Designing a minibinder against carbon monoxide dehydrogenase subunit G

Target, from Chloroflexota: MKLDGSYTMHAPRQLVFETLQDPEALRGCLPGVESFEAVGDGRYEATGKAGVAGIRGSYSGTVILTDQKPPESYQLSAEGSFSGGRVTGTATITLVDQGDKTVINYIGEAQLSGPLASVGQRLLTPAAKMMARQFFKCMEDKVKSKQAATSS

Starting 63-residue binder: SRRRFYRRTLDKLERIFRSGNRRYRRFMRRARRRVDDDDMDDDILVRYVAYSIMFGFFGFFFQ

Backbone model:
Amino acid sequence: MKLDGSYTMHAPRQLVFETLQDPEALRGCLPGVESFEAVGDGRYEATGKAGVAGIRGSYSGTVILTDQKPPESYQLSAEGSFSGGRVTGTATITLVDQGDKTVINYIGEAQLSGPLASVGQRLLTPAAKMMARQFFKCMEDKVKSKQAATSS
Amino acid sequence: SRRRFYRRTLDKLERIFRSGNRRYRRFMRRARRRVDDDDMDDDILVRYVAYSIMFGFFGFFFQ
């Protein structure tokens, strides 16, 4: 399924670029994460548990950042497993400088296999786009926290 | 029919993210009530899909 969109953050491009690759910020925006570590060469490994009382399971995943052109762009690939199945995906992330704000453009594809795939791409594609928007909203909070810490 | 499609989708989600969690069961019961009342459309269903996936990770309500 194809996934594309944009998100505007009110922050300078350099800070946005750095925060999008900051393991601590990423950890704070990944659901249910128990471990999220940079393991070198642009590679990150994550594990977590899915749900709380009543929903049980674990998830694991790998994200690899490549072709980084700071502060403008990078590519990523990811794979993961969870109760809904297995997901793989790739994306290109491009940051457009607009002074005191940054437009993040993403273009990518994802493949889902397993039980959740039976829901169908007509519903899964817009659901994934909603989840991406929520991720960027969370990352914007991280960016703004960094701004506040440096402006005192 | 659309109503049947919505019910079938909600059934799949509940089966995949099968939960003894009272909040999730109540959440899905509200979704089914929307279908019964002809108050469901594709946009609303997409929200339930996204929230079910996120519920499985976070365990509670997420935006």
């Amino acid at each position: 399924m194809k996934l594309d969109g944009s998100y505007t953050m009110h922050a300078p491009r350099q800070l946005v670029f750095e925060t999008l690759q900051d393991p601590e910020a990423l950890r704070g925006c990944l659901p249910g994460v128990e471990s999220f570590e940079a393991v070198g060469d642009g590679r990150y490994e994550a594990t977590g548990k899915a749900g709380v009382a009543g929903i049980r399971g674990s998830y694991s995943g790998t994200v690899i950042l490549t072709d980084q052109k700071p502060p403008e762009s990078y590519q990523l690939s990811a794979e993961g497993s969870f109760s809904g199945g297995r997901v793989t995906g790739t994306a290109t992330i491009t940051l457009v400088d607009q002074g005191d704000k940054t437009v993040i453009n993403y273009i990518g594809e994802a493949q889902l296999s397993g039980p959740l795939a039976s829901v169908g791409q007509r519903l899964l594609t817009p659901a994934a786009k909603m989840m991406a928007r929520q991720f960027f909203k969370c990352m914007e909070d991280k960016v703004k926290s960094k701004q506040a810490a440096t402006s005192s | 029919s659309r109503r049947r499609f919505y019910r079938r989708t909600l059934d799949k989600l509940e089966r995949i993210f099968r939960s003894g969690n009272r909040r999730y069961r109540r959440f899905m019961r509200r979704a089914r009530r929307r279908v019964d009342d002809d108050d469901m459309d594709d946009d609303i269903l997409v929200r339930y899909v996204a929230y079910s996936i996120m519920f499985g990770f976070f365990g509670f309500f997420f935006q």

The site centres on a largely hydrophobic helical stretch of the target, from Pro115 to Gln134, flanked by Phe82 on a strand and by loops bearing Pro31 and Tyr59. The binder's first and third helices lie against it. All structures and binding effects here are computed predictions, not experimental measurements.

Each step mutates the reference, the best design so far, and its mutations are kept only if the variant becomes the new reference. Residues are the binder's unless marked as the target's.

Step 1. Phe5 rests on target Leu123, Phe57 meets target Pro31, Tyr59 and Phe82, and Phe60 has no steady partner. What follows from Phe5 to Tyr, Phe57 to Leu and Phe60 to Arg?

Result: Predicted affinity increases, and this becomes the reference. Tyr5 grazes target Arg122 and Leu123, Leu57 keeps target Phe82, and Arg60 stays free. These lighter contacts do not explain the gain.

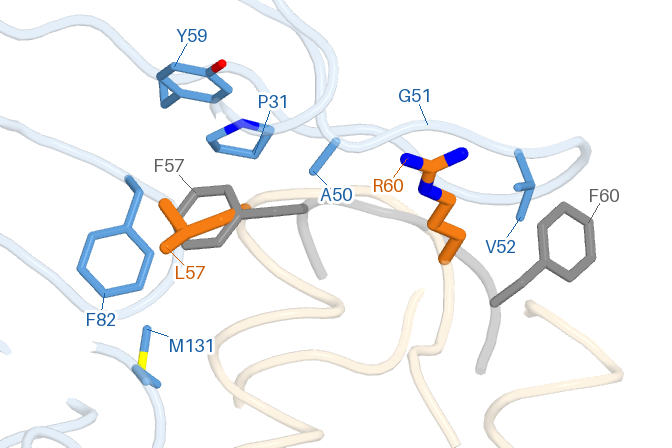
Phe57 to Leu and Phe60 to Arg near target Pro31, Tyr59 and Phe82, with old side chains gray, new ones orange and target residues blue. Dashes in these pictures mark polar contacts in a single prediction; some don't hold up in repeat predictions, and the text doesn't count them.

Step 2. Ile16 covers target Pro115 and Leu116, Ala50 sits against target Ala127 and Met130, and Tyr51 brushes target Gln134. How do Ile16 to Met, Ala50 to Gln and Tyr51 to Asn fare?

Result: Predicted affinity decreases. Met16 keeps both partners, but the binder shifts, Gln50 makes only glancing contacts, and Phe17 leaves target Phe82, Gly84 and Leu116. Lost hydrophobic packing may be responsible.

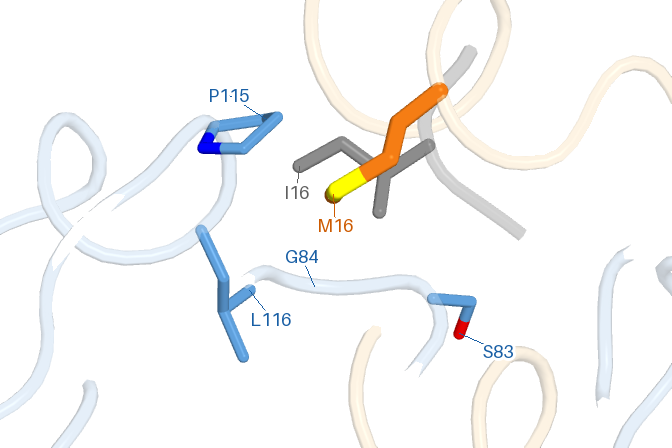
Ile16 to Met beside target Pro115 and Leu116.

Step 3. Loop residues Ser19 and Asn21 touch target Ile55, the serine only faintly, while Asp42 forms a salt bridge with target Arg122. What about Ser19 to Asn, Asn21 to Trp and Asp42 to Tyr?

Result: Predicted affinity decreases sharply, and no reliable bound arrangement emerges. Neutral tyrosine cannot preserve the salt bridge, one plausible cause.

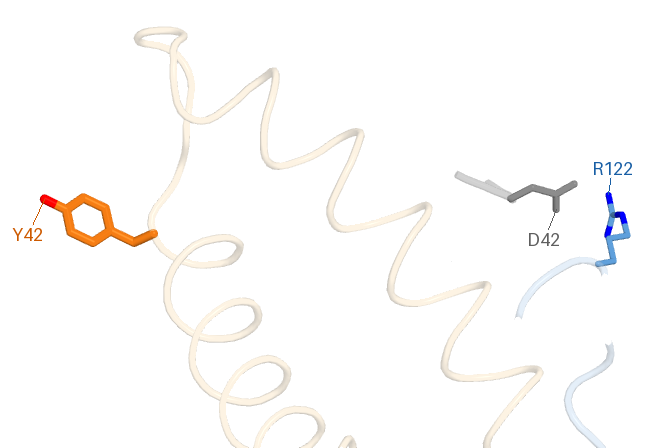
Asp42 to Tyr by target Arg122, overlaid on the reference pose.

Step 4. Ile16 contacts target Pro115 and Leu116, Val49 target Val119, Leu123 and Ala127, and Leu57 target Phe82. What do Ile16 to Leu, Val49 to Met and Leu57 to Trp do?

Result: By the model, binding is much less likely. Met49 trades target Ala127 for Leu124, and Trp57 moves to target Pro31, Ala50 and Tyr59. Phe17 loses target Phe82 and Gly84, perhaps because the added bulk displaces the binder.

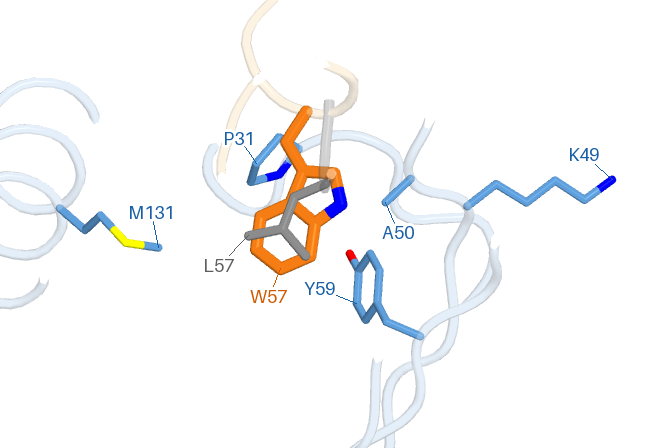
Leu57 to Trp near target Pro31, Ala50 and Tyr59, with the reference overlaid on the variant's pose.

Step 5. In the third helix, Leu45 leans on target Leu123, Ser52 has no steady partner, and Phe55 skims target Ile55. What comes of Leu45 to Ala, Ser52 to Leu and Phe55 to Leu?

Result: Predicted affinity decreases greatly. The binder moves, and none of the new side chains holds a target contact. Alanine is probably too short to reach target Leu123.

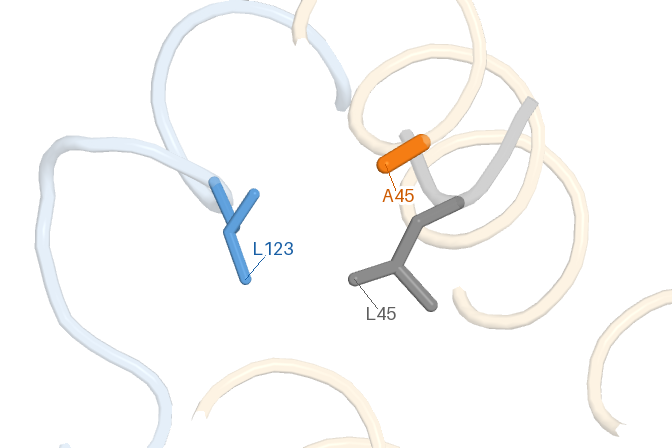
Leu45 to Ala beside target Leu123.

Step 6. Ser19 grazes target Gly54, Ile55 and Arg56, while Val46 nestles among target Leu123, Pro126 and Ala127. How do Ser19 to Ala and Val46 to Gln fare?

Result: The model finds this variant far less likely to bind. In the altered pose, Ala19 has no partner and Gln46 retains only target Leu123. A long polar side chain likely suits this nonpolar patch poorly.

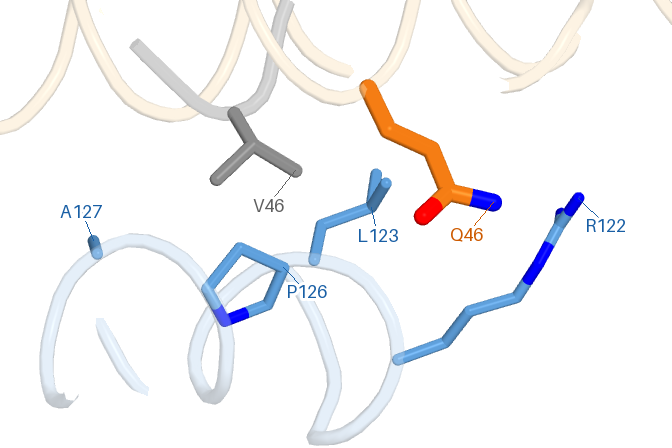
Val46 to Gln near target Leu123, Pro126 and Ala127.

Step 7. Ile16 lies on target Pro115 and Leu116, and Tyr51 just reaches target Gln134. What happens with Ile16 to Leu and Tyr51 to Thr?

Result: Predicted affinity decreases. Leu16 keeps its partners and adds a backbone hydrogen bond with target Ala53, while Thr51 sits free. The binder shifts and Phe17 leaves target Phe82 and Gly84, which may outweigh the new bond.

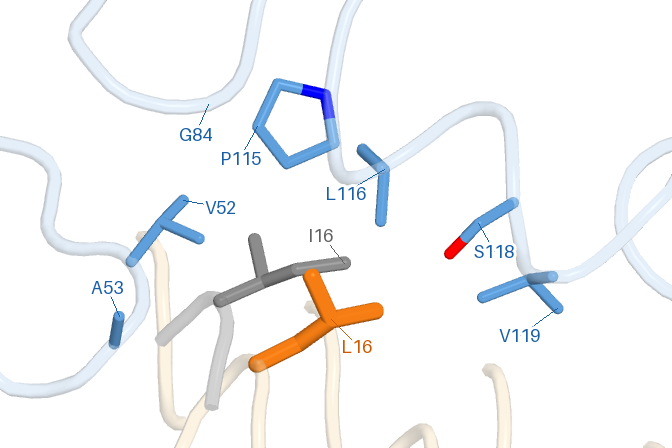
Ile16 to Leu near target Ala53, Pro115 and Leu116.

Step 8. Ala50 touches target Ala127 and Met130, and Phe58 rests against target Leu30 and Pro31. What follows from Ala50 to Arg and Phe58 to Leu?

Result: This variant is more likely to bind, by the model, and becomes the reference. Arg50 lies along target Met130 and Met131 and hydrogen-bonds to target Gln134. Leu58 keeps target Pro31, Met54 joins it there, and the Leu57 backbone bonds to target Ser58. Arginine's aliphatic stem and polar tip seem well matched to its neighbours, though either mutation could contribute.

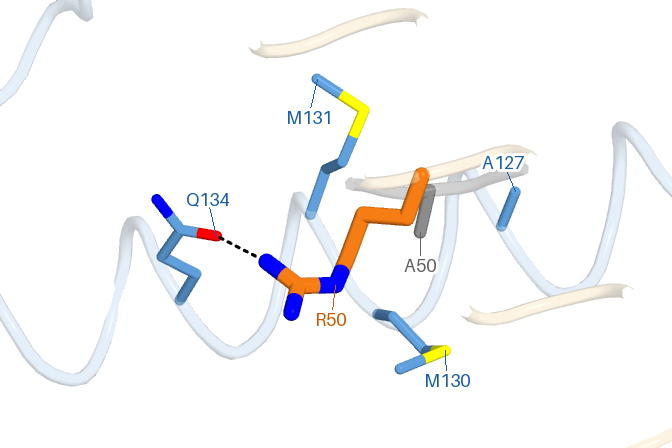
Ala50 to Arg beside target Met130, Met131 and Gln134.

Step 9. Arg2 sits near the like-charged target Arg122, Lys12 hydrogen-bonds to the backbone of target Ser118, and Ile16 covers target Pro115 and Leu116. What about Arg2 to Met, Lys12 to His and Ile16 to Ala?

Result: Predicted affinity decreases steeply, with no dependable pose. Shortening positions 12 and 16 probably costs more than easing the charge repulsion gains.

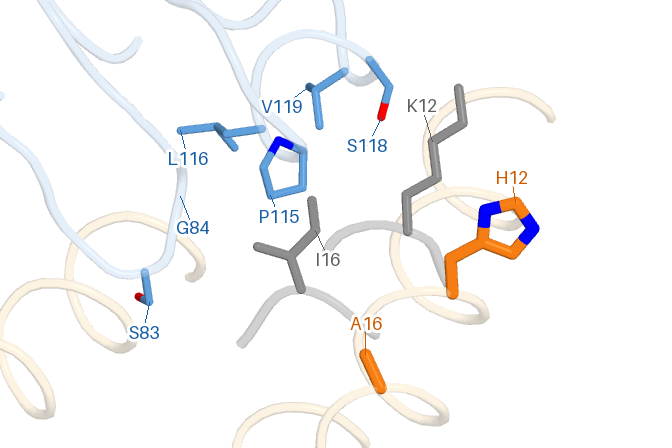
Ile16 to Ala and Lys12 to His near target Pro115, Leu116 and Ser118, overlaid on the reference pose.

Step 10. Leu13 brushes target Leu116 and Val119, while Phe17 and Ile53 both press on target Phe82 and Leu116, among others. What do Leu13 to Gln, Phe17 to Tyr and Ile53 to Val do?

Result: Binding becomes far less likely in the model, which cannot place the binder with confidence. Added polarity and a shorter side chain may disrupt this hydrophobic cluster.

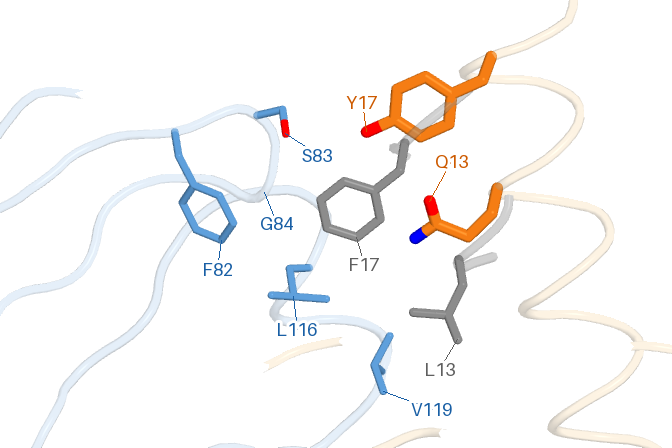
Phe17 to Tyr and Leu13 to Gln near target Phe82, Leu116 and Val119, overlaid on the reference pose.

Step 11. Leu45 contacts target Leu123, and Met54 contacts target Pro31. How do Leu45 to Ser and Met54 to Phe fare?

Result: Predicted affinity decreases greatly, leaving the pose uncertain. Serine, like alanine earlier, may be too small at position 45, and a rigid ring may fit poorly at 54.

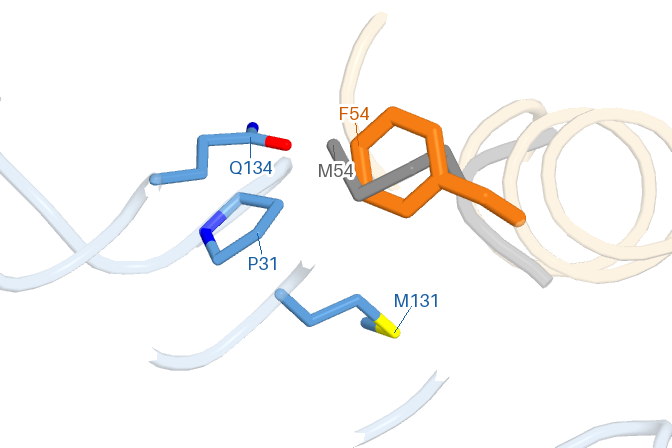
Met54 to Phe near target Pro31, Met131 and Gln134, overlaid on the reference pose.

Step 12. Val49 sits on target Leu123 and Ala127, while loop residues Gly59 and Arg60 graze target Ser58 and Gly51, respectively. What comes of Val49 to Met, Gly59 to Phe and Arg60 to Asn?

Result: The variant is much less likely to bind, by the model, and has no trustworthy placement. Methionine may crowd position 49, as suspected in step 4, and losing glycine could strain the loop.

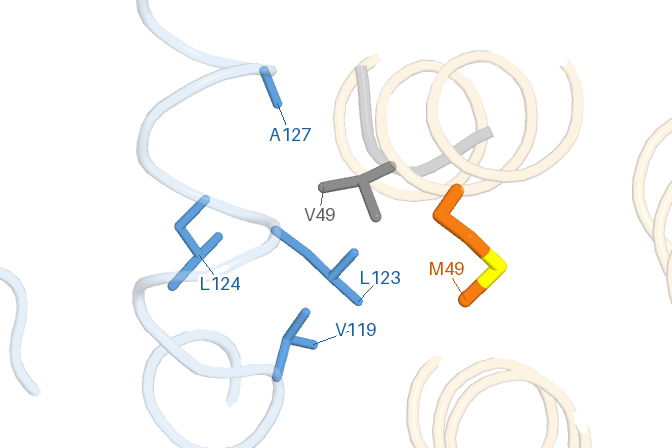
Val49 to Met near target Leu123 and Ala127, overlaid on the reference pose.

Step 13. Thr9 skims target Val119 and Leu123, Arg50 engages target Met130, Met131 and Gln134, and Leu58 meets target Pro31. What happens with Thr9 to Gln, Arg50 to Val and Leu58 to Thr?

Result: Predicted affinity decreases. The binder resettles with Gln9 on target Leu123, Val50 on target Pro126 and Ala127, and Thr58 on target Met131. These apparently fail to replace the arginine's hydrogen bond and Phe17's hold on target Phe82 through Gly84.

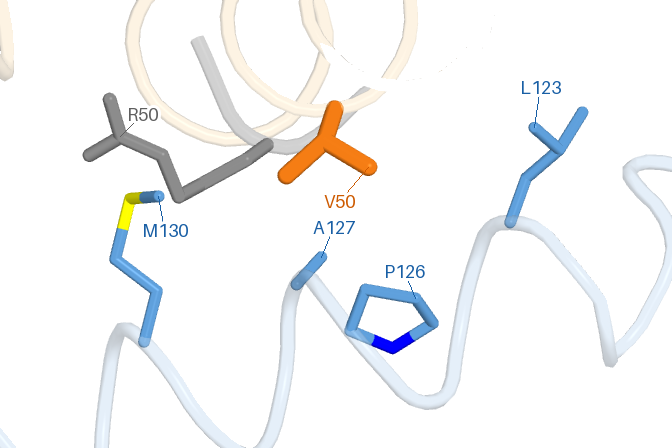
Arg50 to Val near target Pro126, Ala127 and Met130, with the reference overlaid on the variant's pose.

Step 14. Tyr24, in the second helix, has no steady partner, and Val46 contacts target Leu123, Pro126 and Ala127. What about Tyr24 to Trp and Val46 to Gln?

Result: Predicted affinity decreases sharply. Trp24 finds target Val52 in a shifted pose, but Gln46 disengages and Asp42 loses its salt bridge. Together with step 6, this casts suspicion on glutamine at 46.

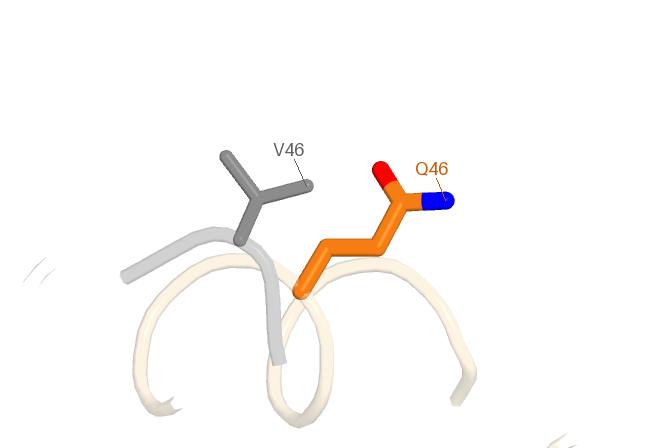
Val46 to Gln, with the reference overlaid on the variant's pose and no target residue drawn.

Step 15. Arg50 spans target Met130, Met131 and Gln134, while Phe55 now lacks a steady target contact. What do Arg50 to Ala and Phe55 to Ala do?

Result: By the model, binding is less likely. Ala50 returns to target Ala127 and Met130, Ile53 loses target Phe82, and the hydrogen bonds to target Gln134 and Ser58 disappear. This supports a role for Arg50 without isolating it.

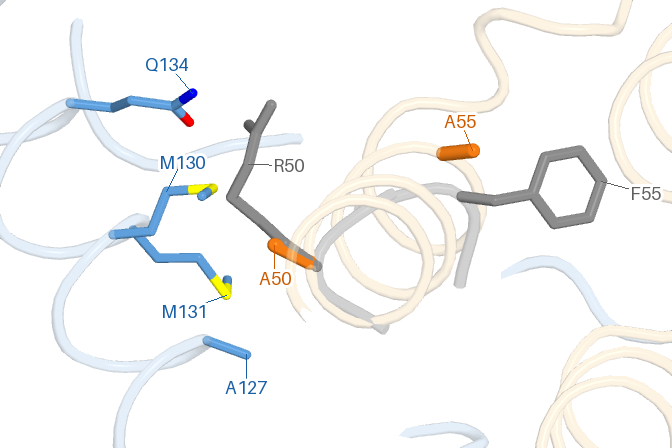
Arg50 to Ala and Phe55 to Ala, with target Ala127, Met130, Met131 and Gln134.

Step 16. Ile16 touches target Pro115 and Leu116, Leu45 target Leu123, and Arg50 target Met130, Met131 and Gln134. What follows from Ile16 to Val, Leu45 to Phe and Arg50 to Trp?

Result: A large decrease in predicted affinity follows, without a convincing pose. Two new aromatic side chains may be too bulky against the target helix.

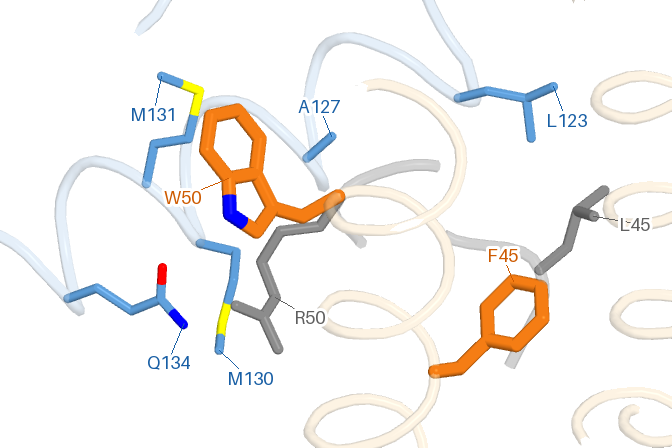
Arg50 to Trp and Leu45 to Phe near target Leu123, Met130 and Gln134.

Step 17. Arg47 brushes target Met130, Leu58 rests on target Pro31, and Phe61 lies against target Lys49. How do Arg47 to Met, Leu58 to Lys and Phe61 to Tyr fare?

Result: Predicted affinity is essentially unchanged, so the reference stands. All three keep their partners, Tyr61 more loosely, though Leu57 loses its backbone hydrogen bond. Lysine's hydrocarbon stem may substitute for leucine.

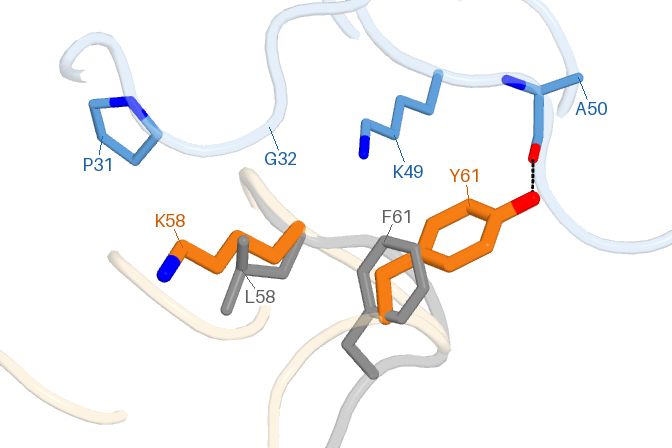
Leu58 to Lys and Phe61 to Tyr near target Pro31 and Lys49.

Step 18. Leu13 lightly contacts target Leu116 and Val119, as Arg47 does target Met130. What comes of Leu13 to Met and Arg47 to Ser?

Result: The model makes binding far less likely and yields no reliable complex. Such faint contacts do not explain the drop, though Leu13 might support the binder's own fold.

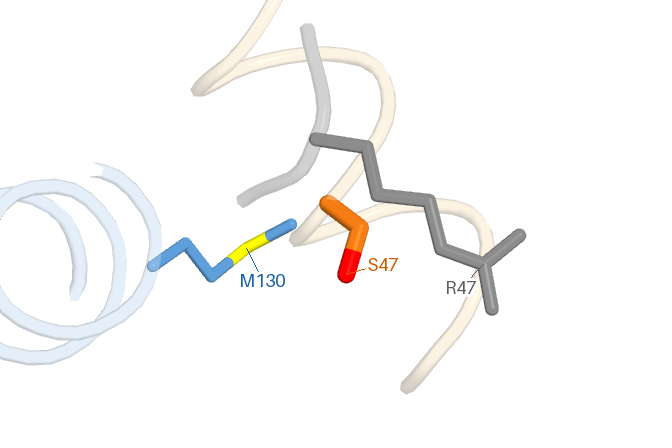
Arg47 to Ser by target Met130, overlaid on the reference pose.

Step 19. Arg2 neighbours target Arg122, Leu13 grazes target Leu116 and Val119, and Leu57 now contacts target Pro31, Ser58, Tyr59 and Phe82. What happens with Arg2 to Met, Leu13 to Ala and Leu57 to Val?

Result: Predicted affinity decreases steeply, and the pose is unresolved. Trimming both leucines plausibly leaves gaps in the hydrophobic packing.

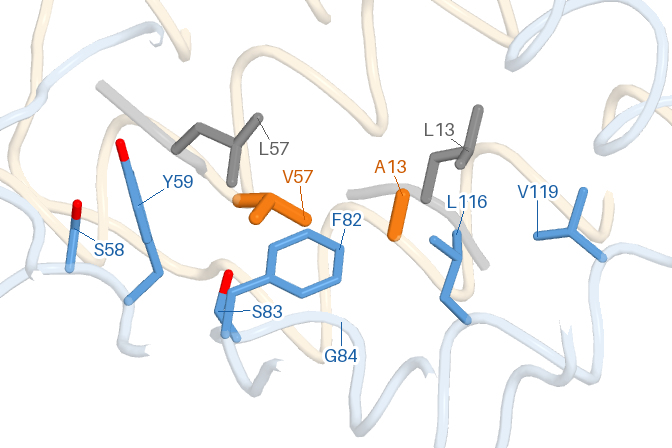
Leu57 to Val and Leu13 to Ala near target Tyr59, Phe82 and Leu116, overlaid on the reference pose.

The best design comes from step 8 and carries Phe5 to Tyr, Ala50 to Arg, Phe57 to Leu, Phe58 to Leu and Phe60 to Arg. By the model, it is far more likely to bind than the start.

Final binder: SRRRYYRRTLDKLERIFRSGNRRYRRFMRRARRRVDDDDMDDDILVRYVRYSIMFGLLGRFFQ

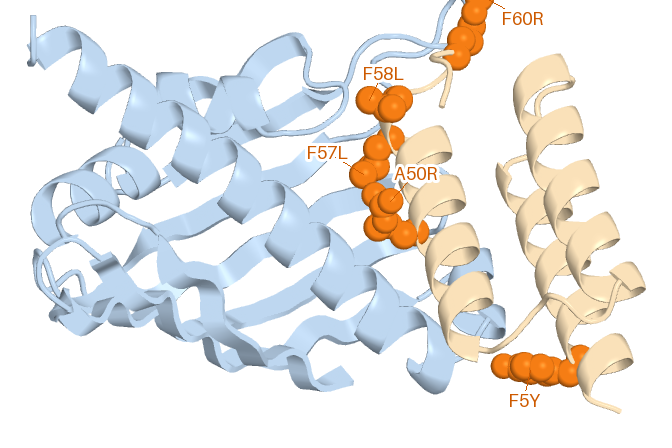
The final complex, with the target pale blue, the binder pale orange and side chains that differ from the start as orange spheres.

The predictions favor a closely fitted hydrophobic face, although mutations always came in groups, so individual preferences remain inferences. Medium-sized aliphatic Leu45, Val46 and Val49 suit the patch around target Leu123 and Ala127. Ile16, aromatic Phe17 and Ile53 cover the surface from target Leu116 to Phe82, with Leu13 alongside, and nonpolar Met54, Leu57 and Leu58 surround target Pro31.

Around that face, the predictions favor polar groups with specific partners: Lys12 for the backbone of target Ser118, Asp42 for target Arg122, and Arg50 for target Gln134. Positions 47, 58 and 61 appear to accept some replacements of similar size. The predictions argue against glutamine at 46, small residues at 45, extra bulk at 49 or 57, and changes that draw Phe17 away from target Phe82 and Gly84, even when new contacts form elsewhere.